Engineer: The site on the mRNA interferase HigB from Morganellaceae mixes aromatic rings, charged side chains and exposed backbone. How does a binder cover the greasy parts while satisfying polar groups that lose their water?

The target sequence is: MHVISKDPFEKAARDFPNDADAIIAMYKQLKEKDFENPAELRNQFPSLDNFKYRNKWWVIDIGGQNLRMIAYIHFVNKRLYVKHIATHAEYDKLTKQYRETKE

The starting minibinder, 82 residues long, is: NEEWKKEVLEYFEYFPALVDLVQELVEDGGEKYFTKKQLKIIRKMIKDLEKKKKNINLNSEKEAEEFIKKFEELYSYVMSAI

Computed backbone of the complex, before any changes:
Amino acid sequence: MHVISKDPFEKAARDFPNDADAIIAMYKQLKEKDFENPAELRNQFPSLDNFKYRNKWWVIDIGGQNLRMIAYIHFVNKRLYVKHIATHAEYDKLTKQYRETKE
Amino acid sequence: NEEWKKEVLEYFEYFPALVDLVQELVEDGGEKYFTKKQLKIIRKMIKDLEKKKKNINLNSEKEAEEFIKKFEELYSYVMSAI
């Protein structure tokens, strides 16, 4: 898929050096082929889940569940827009914020 | 020595994809995603980046870094709004 942009992955790899290999591997795997639908993407990334409070928002775990990527994914256009790469604590704060707003 | 040239060319591909996302969200009921003030700011940032891309000296590392920095500002602003 076209992954927009590489910067969140590079920044996360610097901020979380113990997870850096997993972060860079995810970026490469997302970039190297297209996925037709959520089921195909879940075959590659079994942790794929829909973000509870937003349509078209998806979550994938990184580094054995140390980090979570939140992304807007357009399967028709084969584009993935990274919104956050977050620790579980940061993810919980974001989930609370988005729960309090209507999609 | 030439890694920054490759990097800026990647951002030349990111930029139209981000513009397409903004346009798609506007067409899907823009006030659902952006205030009128946010859209005015986003459109100005897009226009400024289009001008910067048109006038860029690809032999200037400084201009490449400035484009990338301004793209990341637009990207961050868009992502914080949605």
């Amino acid at each position: 898929m076209h992954v927009i942009s590489k910067d969140p992955f590079e920044k996360a790899a610097r901020d979380f050096p113990n997870d850096a290999d997993a972060i860079i591997a995810m970026y490469k795997q997302l970039k190297e082929k297209d996925f037709e639908n959520p089921a195909e993407l879940r075959n590659q990334f079994p942790s794929l889940d829909n973000f509870k409070y937003r349509n078209k928002w998806w979550v994938i775990d990184i580094g054995g569940q140390n980090l979570r990527m939140i992304a807007y994914i357009h399967f028709v256009n084969k584009r993935l827009y990274v919104k956050h790469i977050a620790t579980h604590a940061e993810y919980d704060k974001l989930t609370k914020q988005y729960r309090e707003t209507k999609e | 020595n030439e890694e920054w040239k490759k990097e800026v060319l990647e951002y030349f591909e990111y930029f139209p994809a981000l513009v397409d996302l903004v346009q798609e969200l506007v067409e899907d009921g823009g006030e659902k995603y952006f205030t009128k003030k946010q859209l005015k700011i986003i459109r100005k940032m897009i226009k400024d980046l289009e001008k910067k891309k048109k006038n860029i000296n690809l032999n200037s590392e400084k201009e490449a870094e400035e484009f990338i920095k301004k793209f990341e500002e637009l990207y961050s602003y868009v992502m914080s709004a949605i």

Analyst: It meets the site mainly through its first and third helices. Each variant is compared with the baseline, the best design so far. All structures and binding effects here are model predictions, so experiments might show something different.

Engineer: Binder Leu25, in helix 1, rests against target Tyr72. Assume Leu25 to Phe is introduced. Is binding predicted to drop?

Analyst: No, it's predicted to rise, and this variant becomes the baseline. Phe25 keeps that contact, while binder Glu24 settles against target Tyr72 and His74, and binder Ala17 against target Tyr81. The larger ring probably seats the helix better on this aromatic patch.

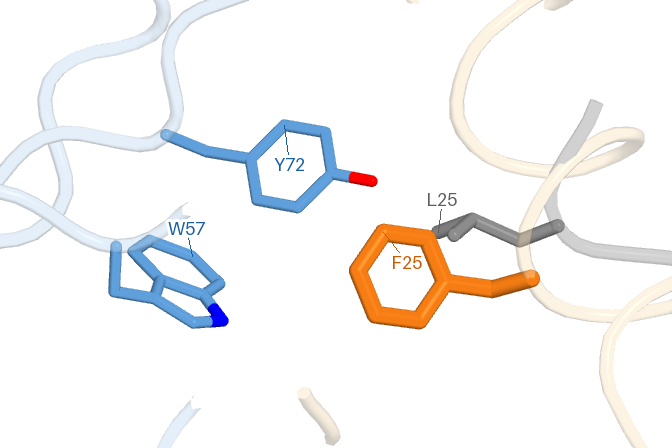
Leu25 to Phe beside target Trp57 and Tyr72, with the old side chain gray, the new one orange and target residues blue. Each close-up shows one of several predicted models, with close polar atoms joined by dashes; the text counts only contacts that most of the models share.

Engineer: Binder Phe71, in helix 3, only grazes target Ile4 and Ser5. Does Phe71 to Asn tighten or loosen the modelled complex?

Analyst: It loosens it greatly. Asn71 makes no lasting contact, and binder Tyr14 loses its hydrogen bond to the backbone of target Lys6. The ring may support the binder's own packing, holding other residues in place.

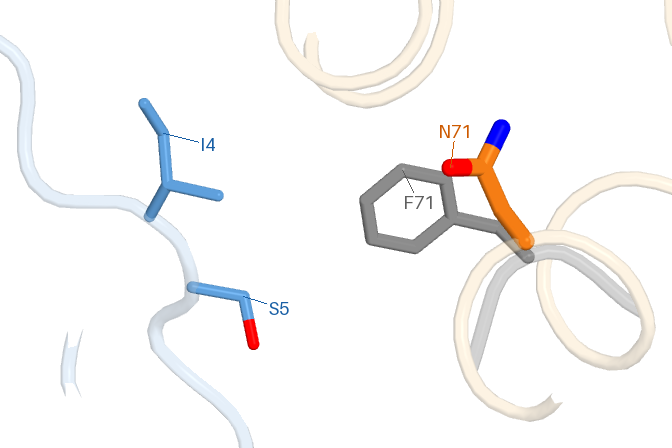
Phe71 to Asn near target Ile4 and Ser5.

Engineer: Binder Ile41, in helix 2, lies away from the target. In what direction, if any, would Ile41 to Thr move binding?

Analyst: Predicted binding stays about level, so Ile41 remains. Threonine is also out of reach, which likely explains the indifference.

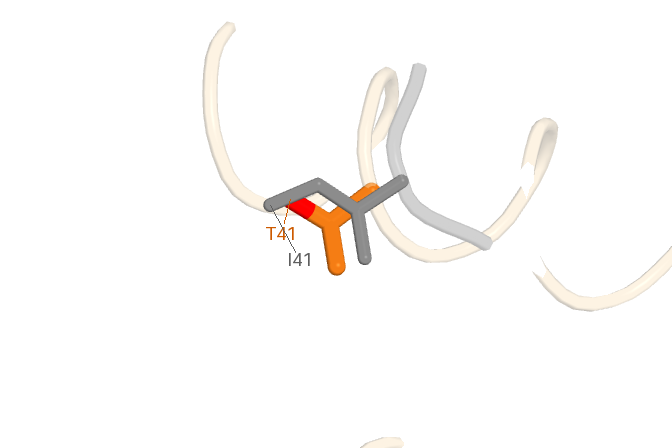
Ile41 to Thr, with no target residue close enough to draw.

Engineer: Binder Glu13, in helix 1, brushes target His2. After Glu13 to Tyr, does the binder bind more or less avidly?

Analyst: Apparently neither; predicted binding is much the same, and Glu13 stays. The tyrosine lies against target His2 and hydrogen-bonds to target Arg79, but binder Glu10 and Tyr14 lose their bonds to target Lys6. Gains and losses may cancel.

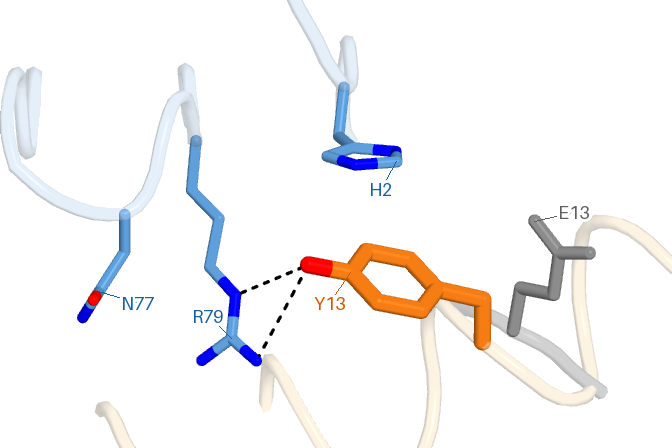
Glu13 to Tyr near target His2, Asn77 and Arg79.

Engineer: Binder Glu10, in helix 1, forms salt bridges with target Lys6 and Lys31. With Glu10 to Tyr, is binding predicted to drop?

Analyst: No, it's predicted to stay roughly level, and the baseline stands. Tyr10 finds no stable partner. The lost bridges may be worth little because water competes for those charges.

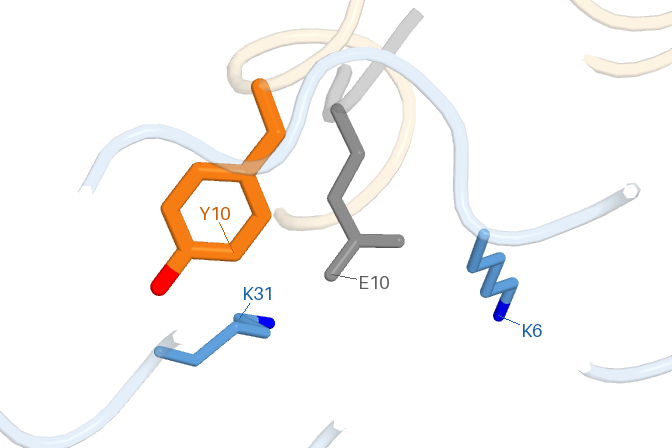
Glu10 to Tyr near target Lys6 and Lys31.

Engineer: Binder Leu21, in helix 1, sits against target Tyr72 and Tyr81. In the model, does Leu21 to Thr tighten or loosen the complex?

Analyst: It loosens it considerably. Thr21 touches and hydrogen-bonds to target Tyr81 but no longer reaches target Tyr72, and binder Glu24 loses its salt bridge to target Lys56. The new polar contacts seem a poor trade for nonpolar coverage of both rings.

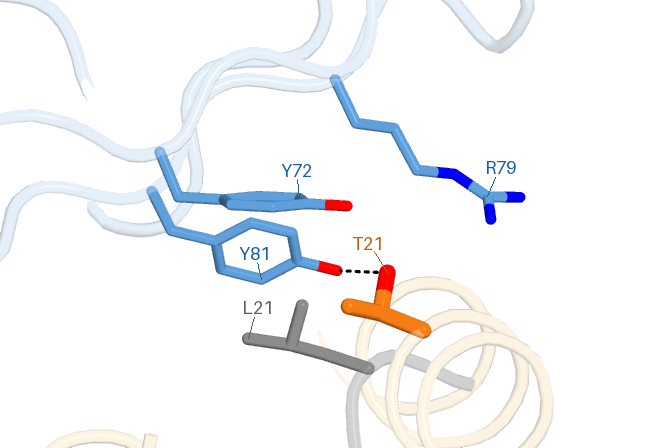
Leu21 to Thr near target Tyr72, Arg79 and Tyr81.

Engineer: Against those same tyrosines, which way, if any, would Leu21 to Ile move binding?

Analyst: Downward, in the prediction. Isoleucine still touches both rings, but binder Glu24 loses hold of target His74. Branching next to the backbone probably alters the fit, so shape seems to matter alongside hydrophobicity.

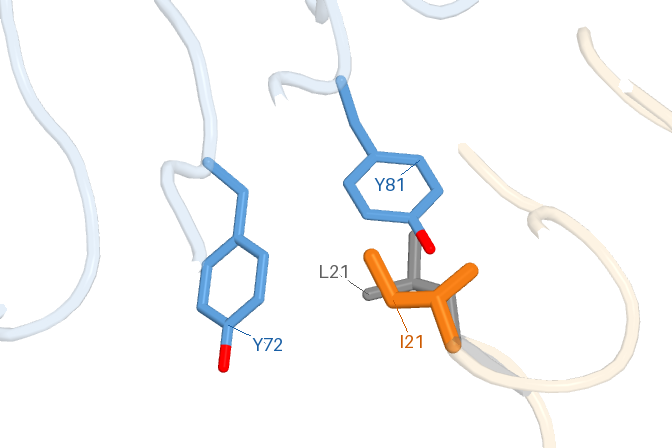
Leu21 to Ile near target Tyr72 and Tyr81.

Engineer: Binder Ala17, in helix 1, nestles among target Ile4, Arg79 and Tyr81, its backbone hydrogen-bonded to that tyrosine. After Ala17 to Thr, is binding more or less avid?

Analyst: Less avid, the model suggests. Threonine keeps all those contacts, so they don't explain the decline. It may crowd a snug space or suit the helix less well.

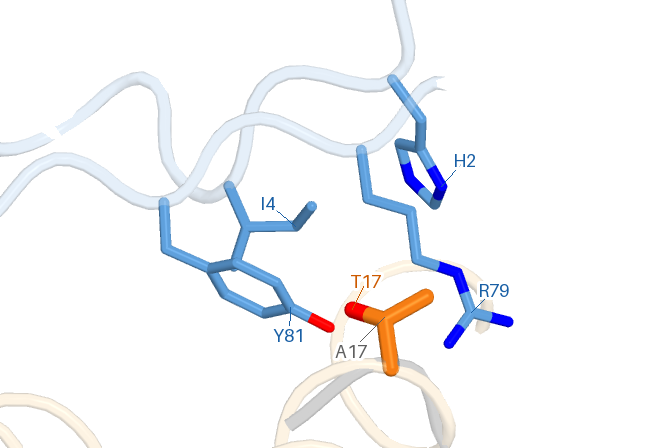
Ala17 to Thr near target His2, Ile4, Arg79 and Tyr81.

Engineer: Return to binder Leu21, against target Tyr72 and Tyr81, and assume Leu21 to Pro. Is binding predicted to drop?

Analyst: Yes, it's predicted to drop steeply. The model cannot place this variant reliably, so its contacts are unknown. Proline lacks the backbone hydrogen a helix needs and probably distorts this one.

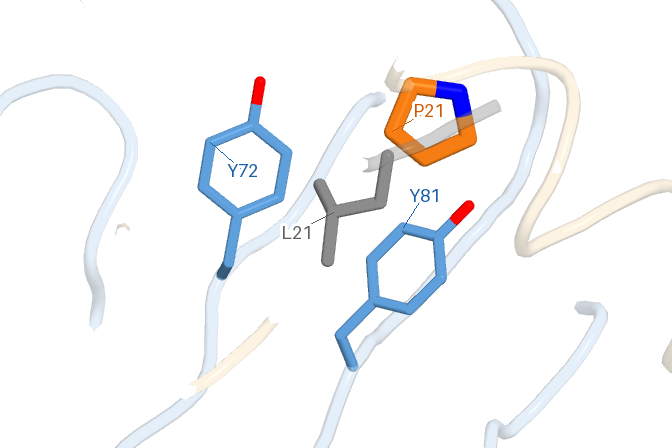
Leu21 to Pro with target Tyr72 and Tyr81.

Engineer: Binder Phe25 leans on target Tyr72. Does Phe25 to Tyr tighten or loosen the computed complex?

Analyst: It loosens it. Tyr25 keeps that contact and adds a hydrogen bond to target Trp57, but binder Glu24 loses contacts with target Tyr72 and His74. Accommodating the hydroxyl may pull this neighbour out of position.

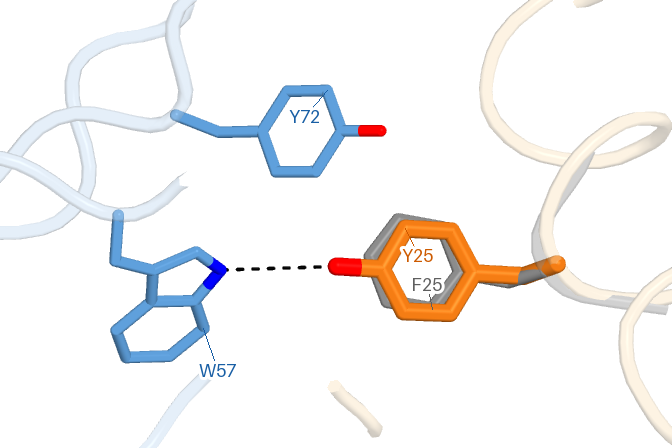
Phe25 to Tyr near target Trp57 and Tyr72.

Engineer: Binder Tyr75, in helix 3, touches target Ile4 and hydrogen-bonds to the target backbone at Ile4 and Val82. In what direction, if any, would Tyr75 to Ala move binding?

Analyst: In no clear direction; predicted binding stays put, and Tyr75 is retained. Alanine loses those contacts, but binder Tyr11 now meets target Ser5, and binder Phe71 meets target Ile4. These rings may compensate.

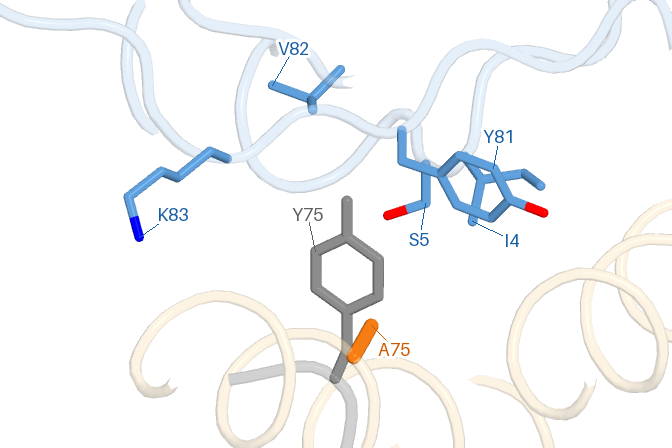
Tyr75 to Ala near target Ile4, Ser5, Tyr81, Val82 and Lys83.

Engineer: Binder Lys53, in helix 2, has no regular target partner. After Lys53 to Arg, does the binder hold on more or less avidly?

Analyst: Apparently neither; modelled binding looks unchanged, and Lys53 stays. Arginine keeps the charge and is equally remote, so the interface probably feels no difference.

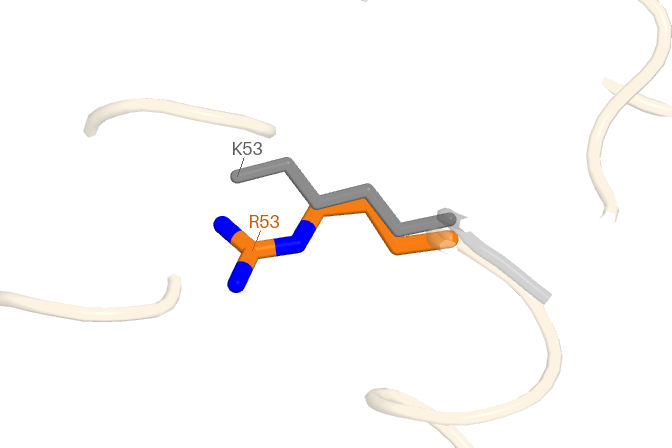
Lys53 to Arg, with no target residue close enough to draw.

Engineer: Binder Tyr14, in helix 1, covers target Ile4 and Ser5 and hydrogen-bonds to the backbone of target Lys6. Given Tyr14 to Ile, is binding predicted to drop?

Analyst: Yes, it's predicted to drop. Isoleucine preserves the packing, but its side chain cannot hydrogen-bond, and binder Glu10 also loses its bridge to target Lys6. Nonpolar contact alone seems insufficient beside this stretch of backbone.

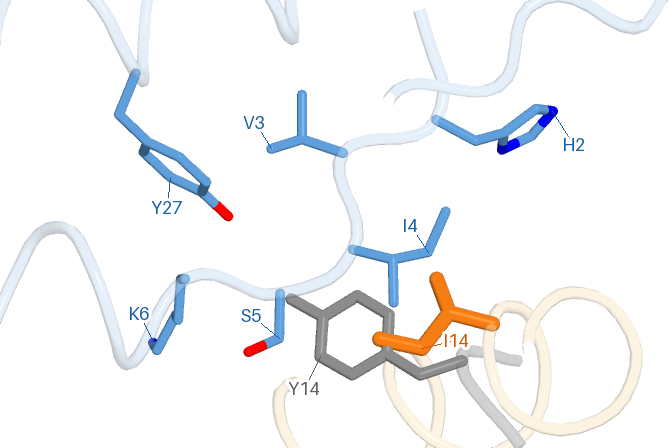
Tyr14 to Ile near target residues including Ile4, Ser5 and Lys6.

Engineer: Binder Glu72, in helix 3, hydrogen-bonds to target Ser5 and lies against target Asp7, another negative charge. In the model, does Glu72 to Tyr tighten or loosen the complex?

Analyst: It tightens it, and the substitution joins Phe25 in the baseline. The binder's new Tyr72 rests on target Asp7 and gives up the bond to target Ser5. Binder Tyr11 gains contact with target Lys6 and Asp7, hydrogen-bonding to the latter. Relief of charge repulsion and better packing plausibly both contribute.

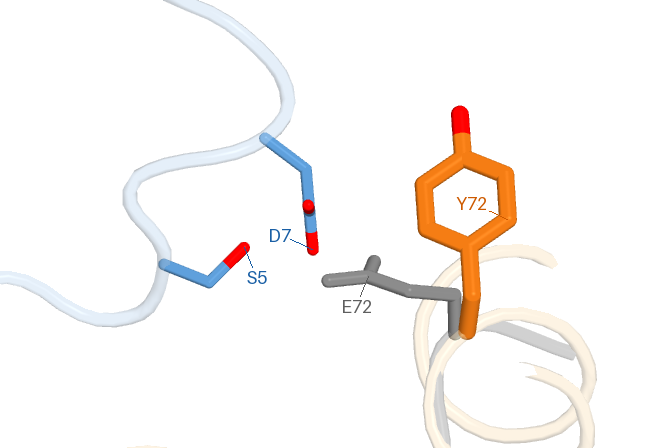
Binder Glu72 to Tyr near target Ser5 and Asp7.

Engineer: In this baseline, binder Phe25 touches target Trp57 and Tyr72. Which way, if any, would Phe25 to Ser move binding?

Analyst: Sharply downward, by prediction. Serine holds neither ring, and binder Ala17 and Glu24 lose their packing against target Tyr81 and Tyr72, respectively. This patch appears to need a large nonpolar partner.

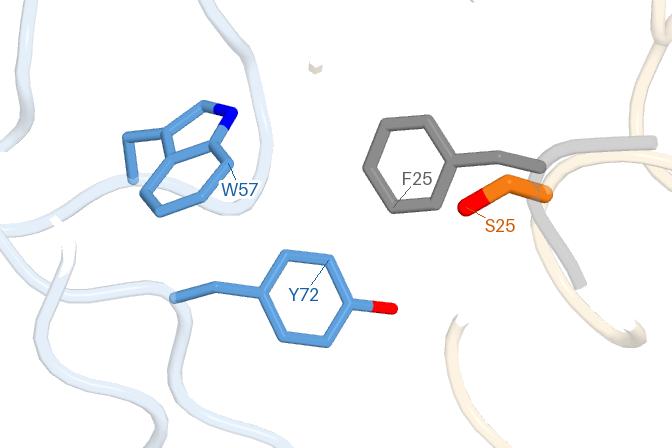
Phe25 to Ser near target Trp57 and Tyr72.

Engineer: Binder Tyr14 still contacts target Ile4, Ser5 and the Lys6 backbone. After Tyr14 to His, is binding more or less avid?

Analyst: More avid, the model suggests, so His14 enters the baseline. It touches target Ile4 and hydrogen-bonds to that residue's backbone. Binder Tyr11 takes over the backbone bond to target Lys6, and binder Phe71 closes on target Ile4. The smaller ring may let these neighbours settle, outweighing the salt bridges that binder Glu7 and Glu10 lose with target Lys6.

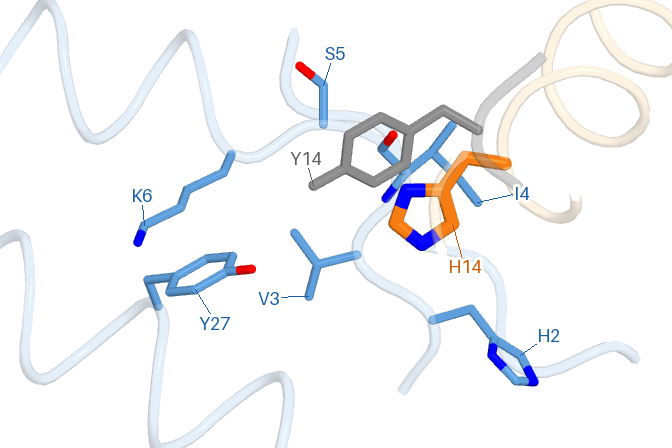
Tyr14 to His near target residues including Ile4, Ser5 and Lys6.

Engineer: With binder His14 bonded to the backbone of target Ile4, assume His14 to Thr is introduced. Is binding predicted to drop?

Analyst: Yes, it's predicted to fall a long way. Threonine still touches target Ile4 but hydrogen-bonds to target His2 instead, and binder Tyr11 loses its bond to the target backbone. Like isoleucine, this short, branched residue seems unable to sustain the backbone bonding that a polar ring provides.

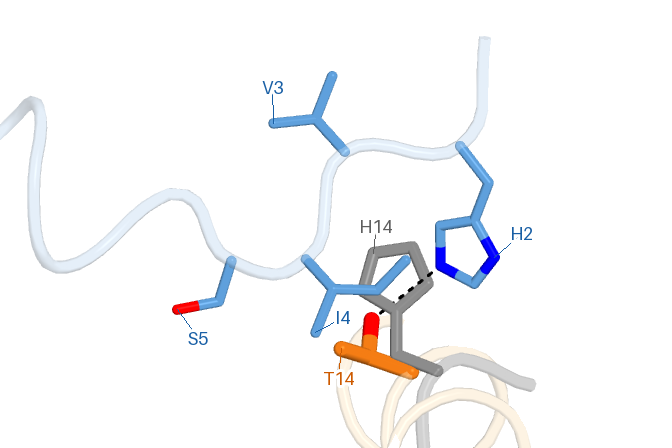
His14 to Thr near target His2, Val3, Ile4 and Ser5.

Engineer: Binder Tyr11, in helix 1, lies on target Ser5 and hydrogen-bonds to the backbone of target Lys6. Does Tyr11 to Phe tighten or loosen the modelled complex?

Analyst: It loosens it greatly. Without the hydroxyl, the bond disappears and the ring merely skims target Ser5 and Asp7. Binder His14 also loses its bond to the backbone of target Ile4, suggesting that these interactions support each other.

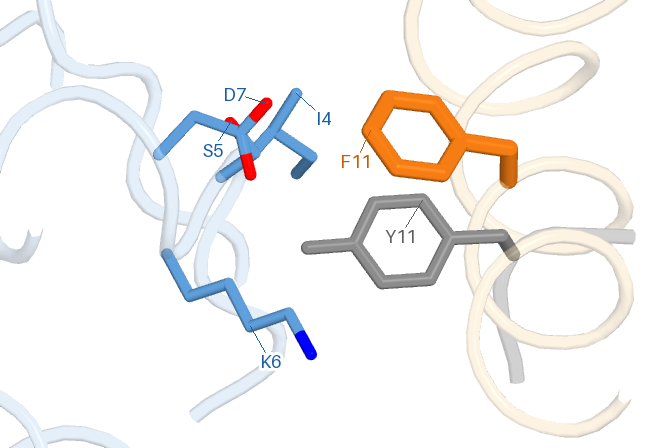
Tyr11 to Phe near target Ile4, Ser5, Lys6 and Asp7.

Engineer: Which design comes out best overall?

Analyst: The one combining Leu25 to Phe, Glu72 to Tyr and Tyr14 to His. It is predicted to bind far better than the starting design, with a confidently modelled interface.

Its sequence is: NEEWKKEVLEYFEHFPALVDLVQEFVEDGGEKYFTKKQLKIIRKMIKDLEKKKKNINLNSEKEAEEFIKKFYELYSYVMSAI

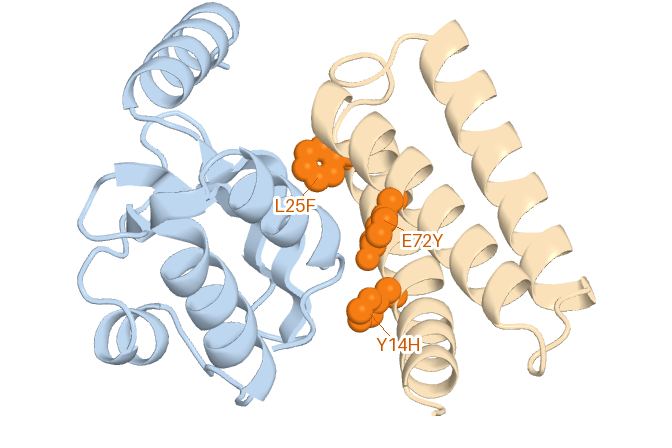
The final complex, with the target pale blue, the binder pale orange and side chains that differ from the start as orange spheres.

Engineer: What does this target want from a binder?

Analyst: The predictions favor a closely fitted nonpolar face on helix 1. That means a small Ala17 against target Ile4 and Arg79, Leu21 across target Tyr72 and Tyr81, and Phe25 against target Trp57 and Tyr72. They also favor polar rings that reach the target backbone, with binder Tyr11 bonding at target Lys6 and binder His14 at target Ile4. On the binder's helix 3, they favor keeping Phe71 and placing a neutral tyrosine at position 72, beside target Asp7.

The substitutions at binder positions 10, 13, 41, 53 and 75 make little predicted difference in the baselines where they appear. The binder choices the predictions disfavor are branching next to the backbone at 14, 17 or 21, proline at 21, small polar residues at 21, 25 or 71, and a negative charge facing target Asp7. Even a hydroxyl depends on its setting, since the predictions favor keeping it on the binder's ring at 11 and leaving it off the ring at 25.